# A minibinder against a non-specific lipid-transfer protein

The target is a non-specific lipid-transfer protein from Amborella trichopoda.

Target sequence: MENIGPCVNYLVIKNGTGTPSTDCCTGVKNLKGMANTTENRRAICNCLENEAAKIPQIDPQAVKMLPEKCRVTLGFPISLNTTCSSIQ

Starting binder: SSPRSILLSLKSDAQSAKSSLESMVSNGRSKYKKDIKSVEKTIKFIDKLIKKVDNGEEDDDDDEELAGLSLNEKIATLAMFLIAIPIIVAVNN

Modelled complex:
């Protein structure tokens, strides 16, 4: 399954230094492909916030910058504290 | 929050994801059967980690995929894997 699991190295182990792996960025691109409706974008936001809150020592800035580092334009912000209901 | 409480929360999320996938399979979406097996393996791994935490055991880790990671790094890996399944369920159902 292609997902963002490989991003753990960049987000947690490397603390946002360097660049995300190809597998990580492929996962980010897959998320963009699923984000084709407002309902899907809000669902993605809620799932990310729910599980990311459980990750010890995750770097909030690395989460925020991940789409840009992968050269993916998601069309909505991701962060550990996004108000998901406000996403269009 | 303690590693044990985080692991219990991740187990709860995995069990919910499993139930949702089982519902999708019973509705004819058989391609998600592999995802059910993956989540079952994740639940077993979480249970193994909880047992080690409860017993105070050293992590003499014989899990080749996550060998060499600290407990917190294993938790982060589990959480990252568990993000994808609820998204798939939400998007496809």
């Amino acid at each position: 399954m292609e997902n963002i699991g490989p991003c753990v190295n960049y987000l947690v182990i490397k603390n946002g230094t360097g660049t995300p792996s190809t597998d990580c960025c492929t996962g980010v691109k897959n998320l963009k492909g699923m984000a084709n409706t407002t309902e899907n974008r809000r669902a993605i936001c809620n799932c990310l916030e729910n599980e990311a809150a459980k990750i010890p020592q995750i770097d909030p800035q690395a989460v925020k910058m991940l789409p840009e580092k992968c050269r993916v334009t998601l069309g909505f912000p991701i962060s550990l504290n996004t108000t998901c209901s406000s996403i269009q | 929050s303690s590693p044990r409480s985080i692991l219990l929360s991740l187990k709860s999320d995995a069990q919910s994801a499993k139930s949702s996938l089982e519902s999708m399979v019973s509705n004819g979406r058989s391609k998600y059967k592999k995802d059910i097996k993956s989540v079952e393996k994740t639940i077993k791994f979480i249970d193994k980690l909880i047992k080690k935490v409860d017993n105070g055991e050293e992590d003499d880790d014989d899990d080749e995929e996550l060998a060499g990671l600290s407990l917190n790094e294993k938790i982060a890996t589990l959480a990252m894997f568990l993000i994808a399944i609820p998204i798939i369920v939400a998007v496809n159902n």

All structures and mutational effects described here are computed predictions, not experimental measurements.

## Helices 1 and 3 against the target

The first mutant, Phe81Ile/Ala84Leu, is likely a major setback relative to the starting binder, which remains the template, the best design so far. On binder helix 3, Phe81 rests on target Gly5 and Ala84 on target Asn3. The mutant cannot be placed reliably. Leucine may crowd the target's N-terminus, although loss of the aromatic ring could also be responsible.

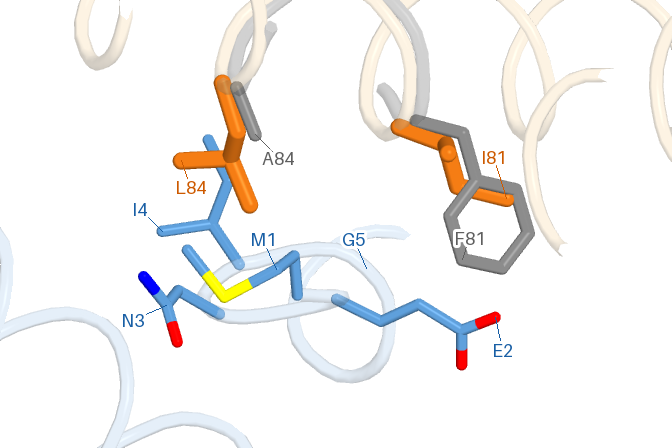
Phe81Ile/Ala84Leu beside target Met1 to Gly5, with old side chains gray, new ones orange and target residues blue. In every panel, a dashed line is a polar contact in that particular model; only those that persist from model to model count as bonds in the text.

Predicted engagement of the target by Asn72Trp/Met80Ser/Ile85Met wanes sharply, leaving no dependable binding mode. In the template, Asn72 meets target Pro56, Ile85 meets target Met1, and Met80 reaches among target Ile4, Gly5, Cys7, Val8 and Ile55. A short, polar serine would fill that nonpolar patch poorly, but its effect is not isolated.

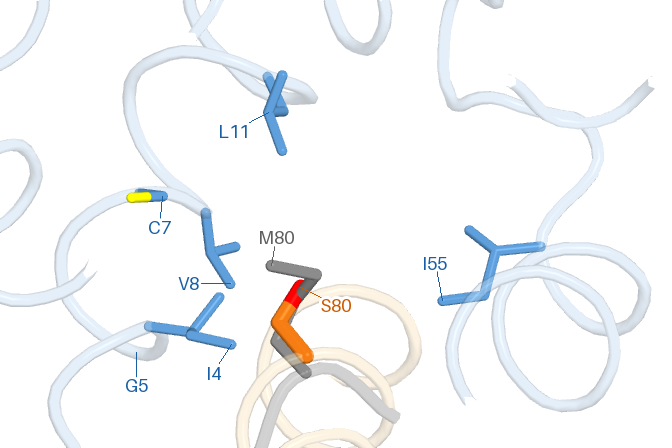
Met80Ser among target Ile4, Gly5, Val8 and Ile55.

For Leu10Lys/Asp13Asn, predicted affinity falls steeply. On helix 1 of the template, Leu10 lies against target Lys54, while Asp13 forms a salt bridge with it despite the nearby target Glu51. The mutant's placement is uncertain, but removing an acid and adding a positive charge beside Lys54 plausibly turns attraction into repulsion.

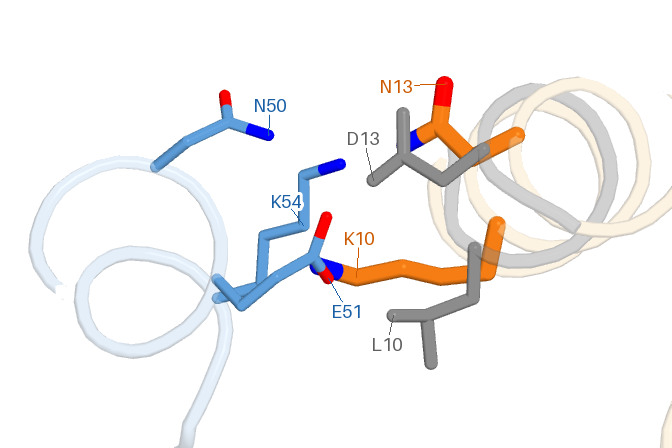
Leu10Lys/Asp13Asn, laid onto the template's pose, near target Glu51 and Lys54.

## The middle of helix 3

Ala84Gly is likely an improvement, and it becomes the template. Binder Ala84 presses against target Asn3, whereas glycine only grazes it. Glycine usually costs helix stability, so the gain suggests that leaving room for the target's N-terminus matters more here.

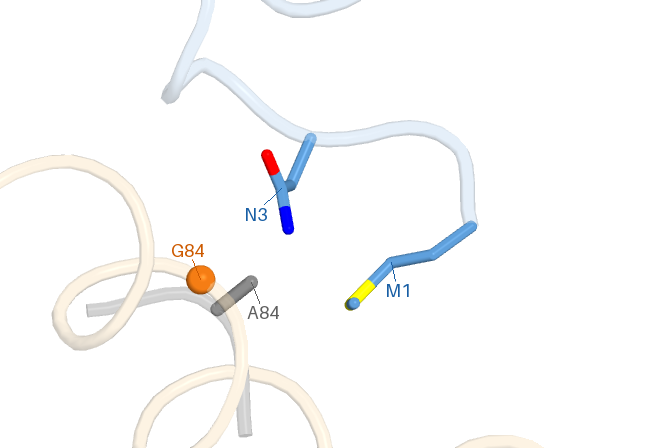
Ala84Gly beside target Met1 and Asn3.

Modelled engagement by Thr77Ile/Met80Ile weakens greatly, and no convincing complex emerges. Template Thr77 touches target Val8, and Met80 now contacts target Ile4, Gly5, Val8, Leu11 and Ile55. Both replacements are hydrophobic, so the trouble may be shape: isoleucine is bulkier than threonine and, unlike methionine, branches next to the backbone.

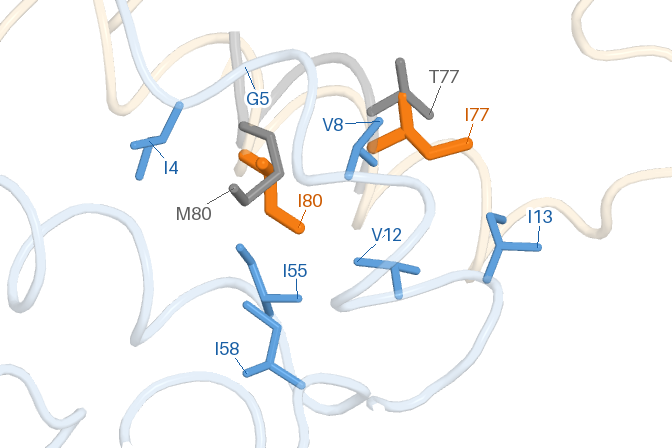
Thr77Ile/Met80Ile facing target Ile4, Val8, Val12 and Ile55.

For Ala76Phe/Met80Phe/Leu82Phe, expected affinity drops far below the template's. Before mutation, binder Ala76 sits against target Val12, Met80 occupies the nonpolar patch, and Leu82 skims target Glu51. The added rings may hold the helix away from the target, though there is no trustworthy pose to show it.

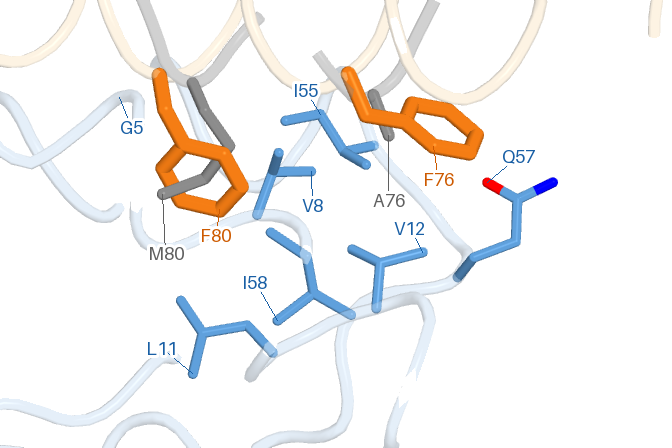
Ala76Phe and Met80Phe near target Val8, Leu11, Val12 and Ile55.

Met80Leu/Leu82His is likely a gain, and both mutations enter the template. Leu80 keeps methionine's partners, and His82, like the leucine before it, only brushes target Glu51. Nearby, binder Phe81 gains target Pro6 and Ile83 gains target Cys47, while Ile87 loses target Leu31. The helix may settle a little differently, but neither mutation can be credited alone.

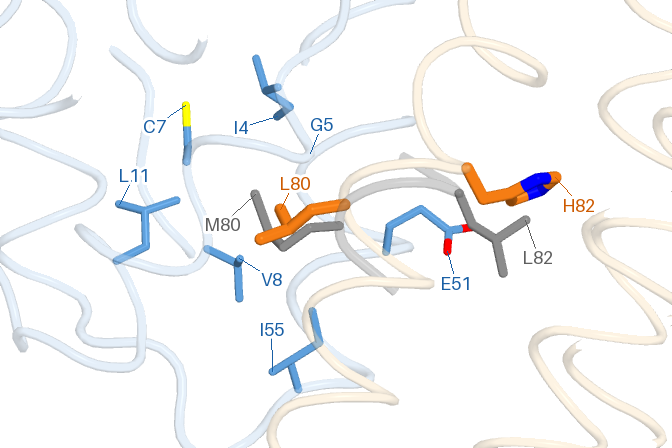
Met80Leu/Leu82His with target Ile4, Val8, Leu11, Glu51 and Ile55.

## Along helix 3 and the loop before it

Engagement by Leu69Lys is predicted to wane. Leu69, in a binder loop, makes glancing contact with target Ile13, and lysine finds no lasting partner. Even this marginal nonpolar contact may be worth more than a charge.

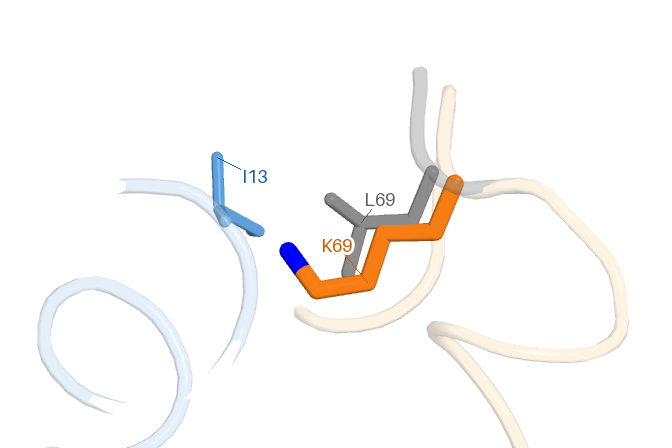
Leu69Lys beside target Ile13.

For Asn72Ser, computed affinity falls. Asn72, early in binder helix 3, lightly touches target Gln57, and the serine mutant makes a backbone hydrogen bond with that residue. The contacts do not explain the decline, and an added hydrogen bond evidently guarantees no gain.

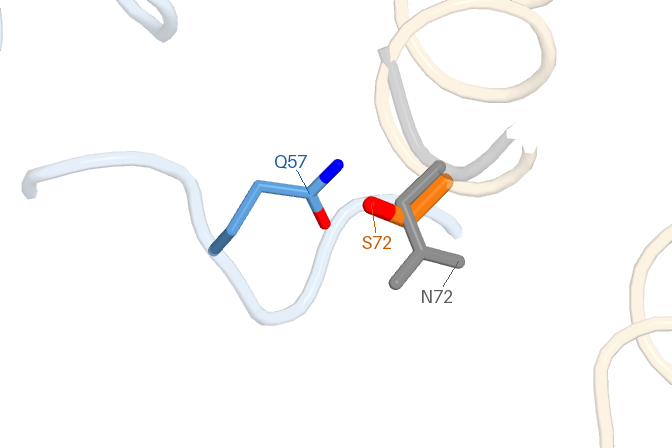
Asn72Ser beside target Gln57.

Ile83Leu is likely a setback. Either side chain at this binder position lies against target Ile4, Cys47, Leu48 and Glu51. With size and partners unchanged, the difference presumably comes from how the branched chain fits.

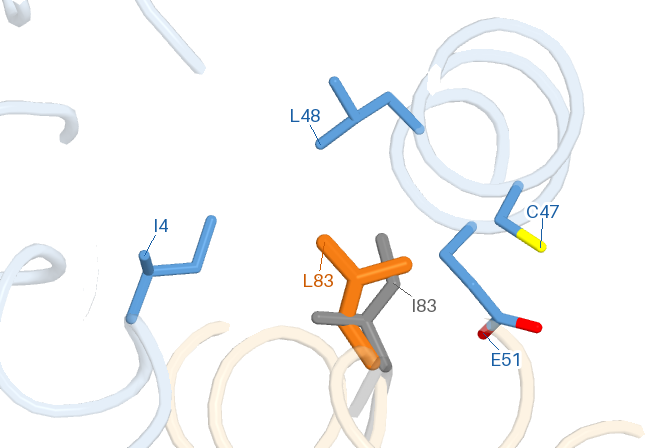
Ile83Leu among target Ile4, Cys47, Leu48 and Glu51.

Predicted engagement by Asn72Lys/Thr77Val/Pro86Leu diminishes. Lys72 makes a backbone hydrogen bond to target Gln57, Val77 retains target Val8, and Leu86 leans on target Glu51 where proline grazed Cys47. Binder Ile87 regains target Leu31, but Leu80 loses target Ile4 and Gly5, and Phe81 also loses Gly5. These central losses may outweigh the additions.

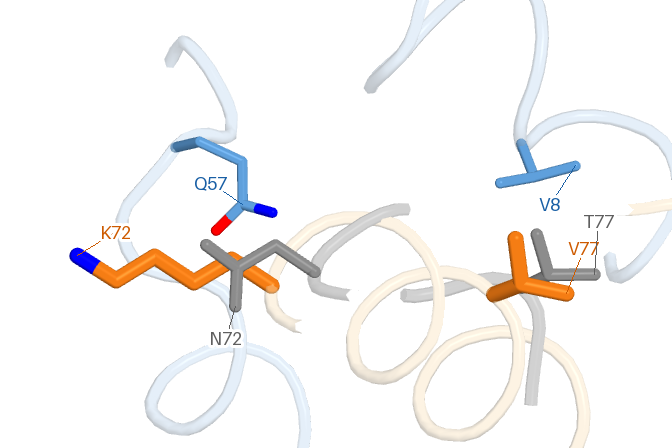
Asn72Lys and Thr77Val with target Gln57 and Val8.

For Ile6Asp/Leu80Phe, predicted affinity plunges, and the binder has no well-defined seat. Aspartate replaces the helix 1 isoleucine that lies against target Lys54, while phenylalanine must fit leucine's place between target Val8, Leu11 and Ile55. Both mutants carrying Phe80 fare badly, suggesting a size limit, although each includes other mutations.

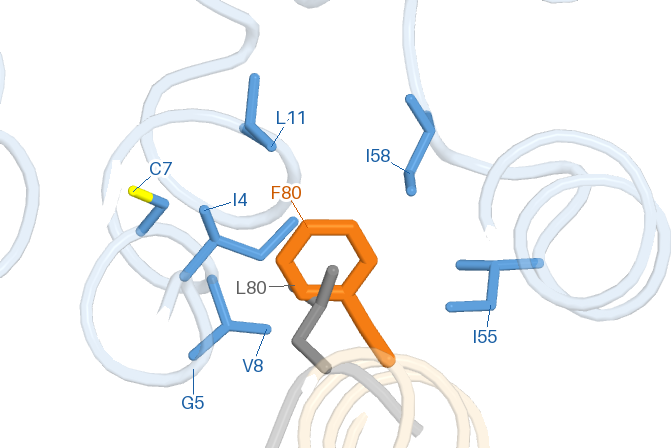
Leu80Phe among target Ile4, Val8, Leu11 and Ile55.

Ile83Arg/Gly84Ala is likely a severe setback, with no reliable model of the complex. Arginine brings a long, charged side chain to a site lined by target Ile4, Cys47 and Leu48, a cost that target Glu51 may not offset. Ala84 also restores the methyl group whose removal was favorable.

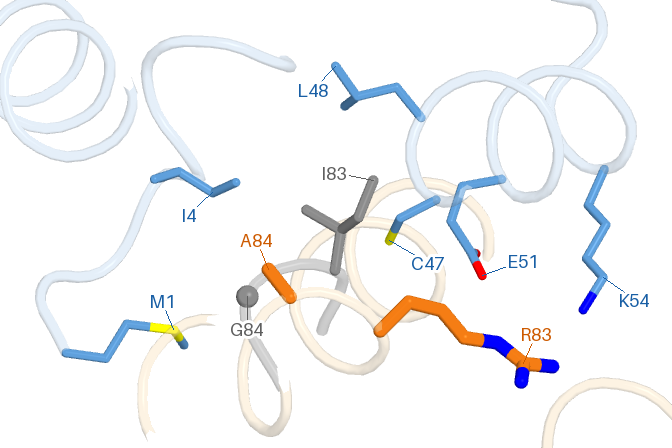
Ile83Arg/Gly84Ala near target Met1, Ile4, Leu48 and Glu51.

## Helix 2 and the flanks of helix 3

Engagement by Ser38Arg/Asn72Lys/Glu73Gln is predicted to intensify, and this mutant becomes the template. On helix 2, Arg38 just reaches target Met1 and Asn3, where serine had no stable contact. Lys72 lies along target Pro56 and Gln57, while Gln73 trades glutamate's packing against target Ile13 for light contact with Val8, Ile13 and Gln57. Binder Ile87 picks up target Leu31 and Leu48 as Ile83 loses target Cys47. The benefit cannot be assigned to any one mutation.

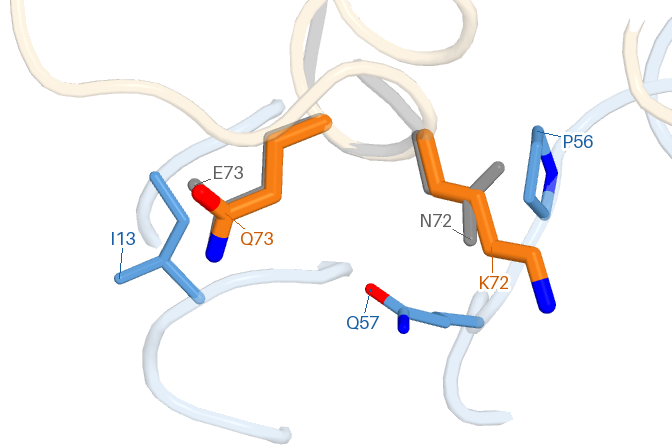
Asn72Lys and Glu73Gln with target Ile13, Pro56 and Gln57.

For Arg38Met/Gln73Ile/Ala90Gln, modelled affinity falls sharply. All three template residues touch the target only lightly, Ala90 at target Ala43 and Cys47. Glutamine might be too large there, or the polar groups at binder positions 38 and 73 might be missed. Without a credible pose, the cause remains open.

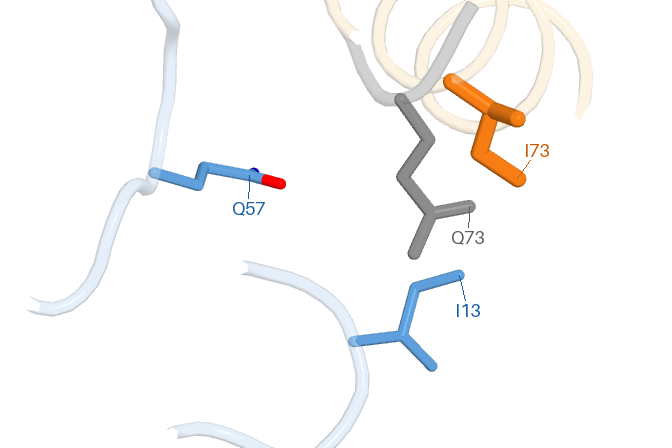
Gln73Ile, laid onto the template's pose, near target Ile13 and Gln57.

Arg38Leu/Phe81Asn is likely a step backward. Leu38 gives up arginine's light hold on the target's N-terminus. Binder Phe81 covers target Asn3 and Gly5, whereas asparagine merely skims them and Pro6, and binder Thr77 loses target Val8. A broad ring probably suits the backbone exposed at Gly5 better than a small amide does.

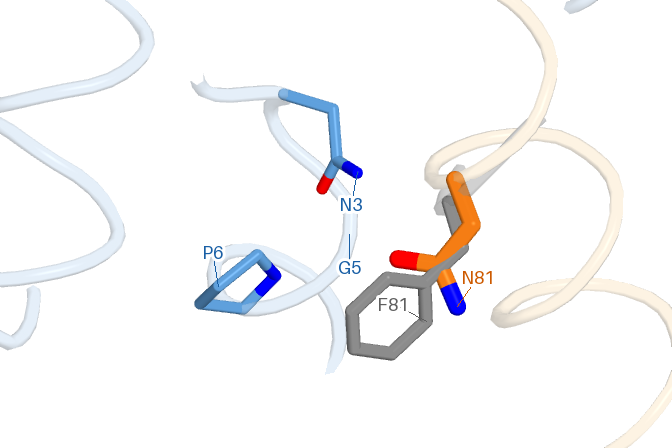
Phe81Asn beside target Asn3, Gly5 and Pro6.

Computed engagement by Thr42Ile/Ile83Ala/Pro86Leu strengthens, and all three mutations are kept. Binder position 42 has no steady partner on the target in either form. Ala83 retains only target Glu51, while Leu86 replaces proline's faint contact with firm packing against target Cys47 and Glu51. Backbone hydrogen bonds link binder Lys72 and Phe81 to target Gln57 and Asn3, respectively, and Ala76 gains target Ile55, although some packing against target Lys54 and Pro56 is lost. Leu86 appeared earlier in a losing mutant, so its value may depend on neighbors such as the smaller residue 83.

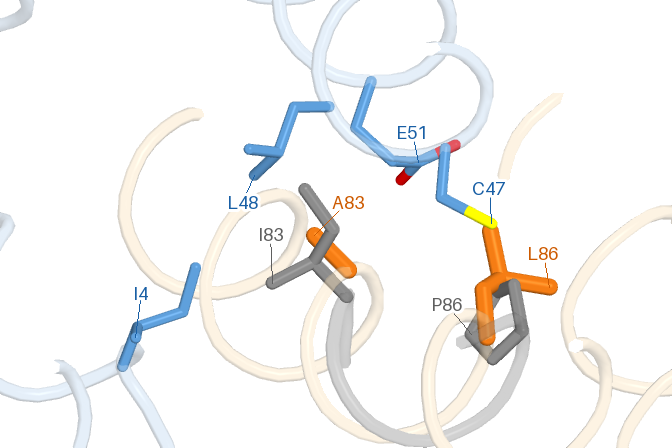
Ile83Ala and Pro86Leu with target Ile4, Cys47, Leu48 and Glu51.

For Lys34Ile/Ala79Trp, expected affinity drops steeply. Binder position 34 makes no persistent contact before or after, and Trp79 meets target Ile55 as alanine did. Binder Ile6 and Leu10 lose target Lys54, however, and Lys72 loses its hydrogen bond. New contacts from Leu69 to target Ile13 and from Val91 to target Ile44 do not compensate. The large indole may shift the binder on the target.

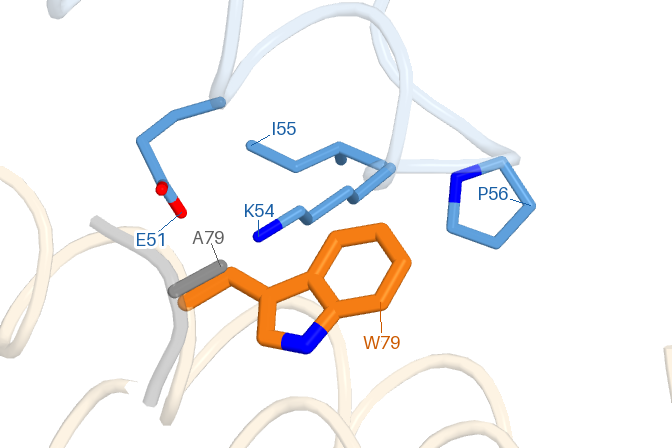
Ala79Trp near target Glu51, Lys54, Ile55 and Pro56.

Tyr32Phe/His82Leu is likely an improvement, and it is carried forward. Binder position 32 stays clear of the interface. His82 by now forms a hydrogen bond with target Glu51, which the restored leucine only brushes. Binder Ser9 gains packing and a hydrogen bond with target Lys54, and Lys72 exchanges its bond to target Gln57 for contact with Pro56. Better seating of helix 1 may explain the gain, whichever mutation causes it.

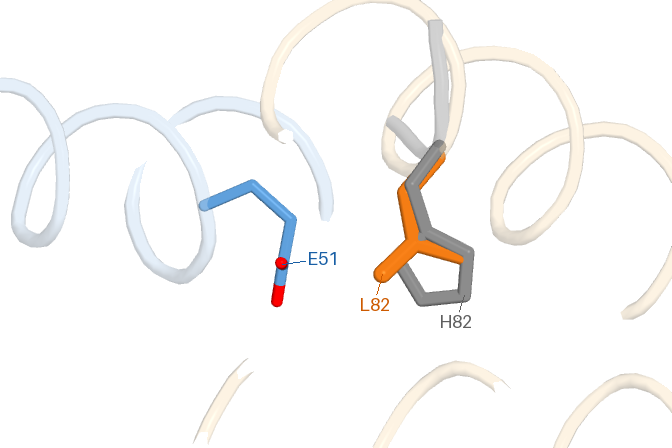
His82Leu beside target Glu51.

## The interface as a whole

This last template is the best design, predicted to bind far better than the starting binder. It carries Tyr32Phe/Ser38Arg/Thr42Ile/Asn72Lys/Glu73Gln/Met80Leu/Ile83Ala/Ala84Gly/Pro86Leu, and its interface is modelled with confidence.

Final binder: SSPRSILLSLKSDAQSAKSSLESMVSNGRSKFKKDIKRVEKIIKFIDKLIKKVDNGEEDDDDDEELAGLSLKQKIATLALFLAGILIIVAVNN

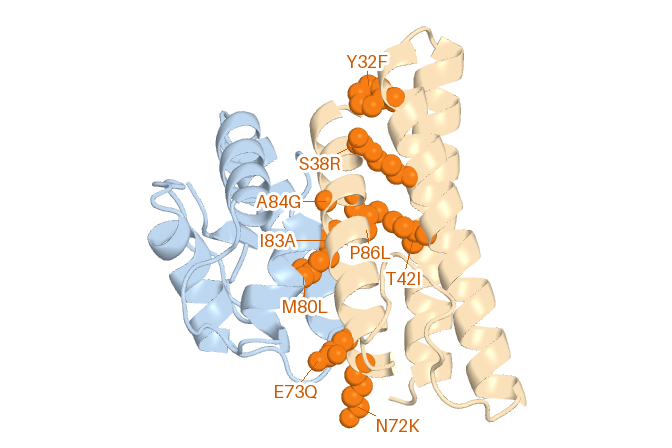
The final complex, with the target pale blue, the binder pale orange and side chains that differ from the start as orange spheres.

The predictions favor a largely nonpolar face on binder helix 3. Leu80 fits among target Gly5, Val8, Leu11 and Ile55, and aromatic Phe81 covers the target's N-terminus. Aliphatic Leu86, Ile87 and Val91 extend the interface, with Ile87 reaching target Leu31, Met34, Ile44, Cys47 and Leu48. Small residues lie between these anchors: alanine at 76, 79 and, alongside Leu86, 83, and glycine at 84, the only gain traced to a single mutation. On helix 1, Ile6, Ser9, Leu10 and Asp13 offer target Lys54 nonpolar packing, a hydrogen bond and a countercharge.

Single mutants argue against lysine at binder position 69, serine at 72 and leucine at 83. Combined mutants argue, less directly, against bulk at 76, 79 or 84, against serine, isoleucine or phenylalanine at 80, and against losing the ring at 81, placing arginine at 83 or making the surroundings of target Lys54 more positive.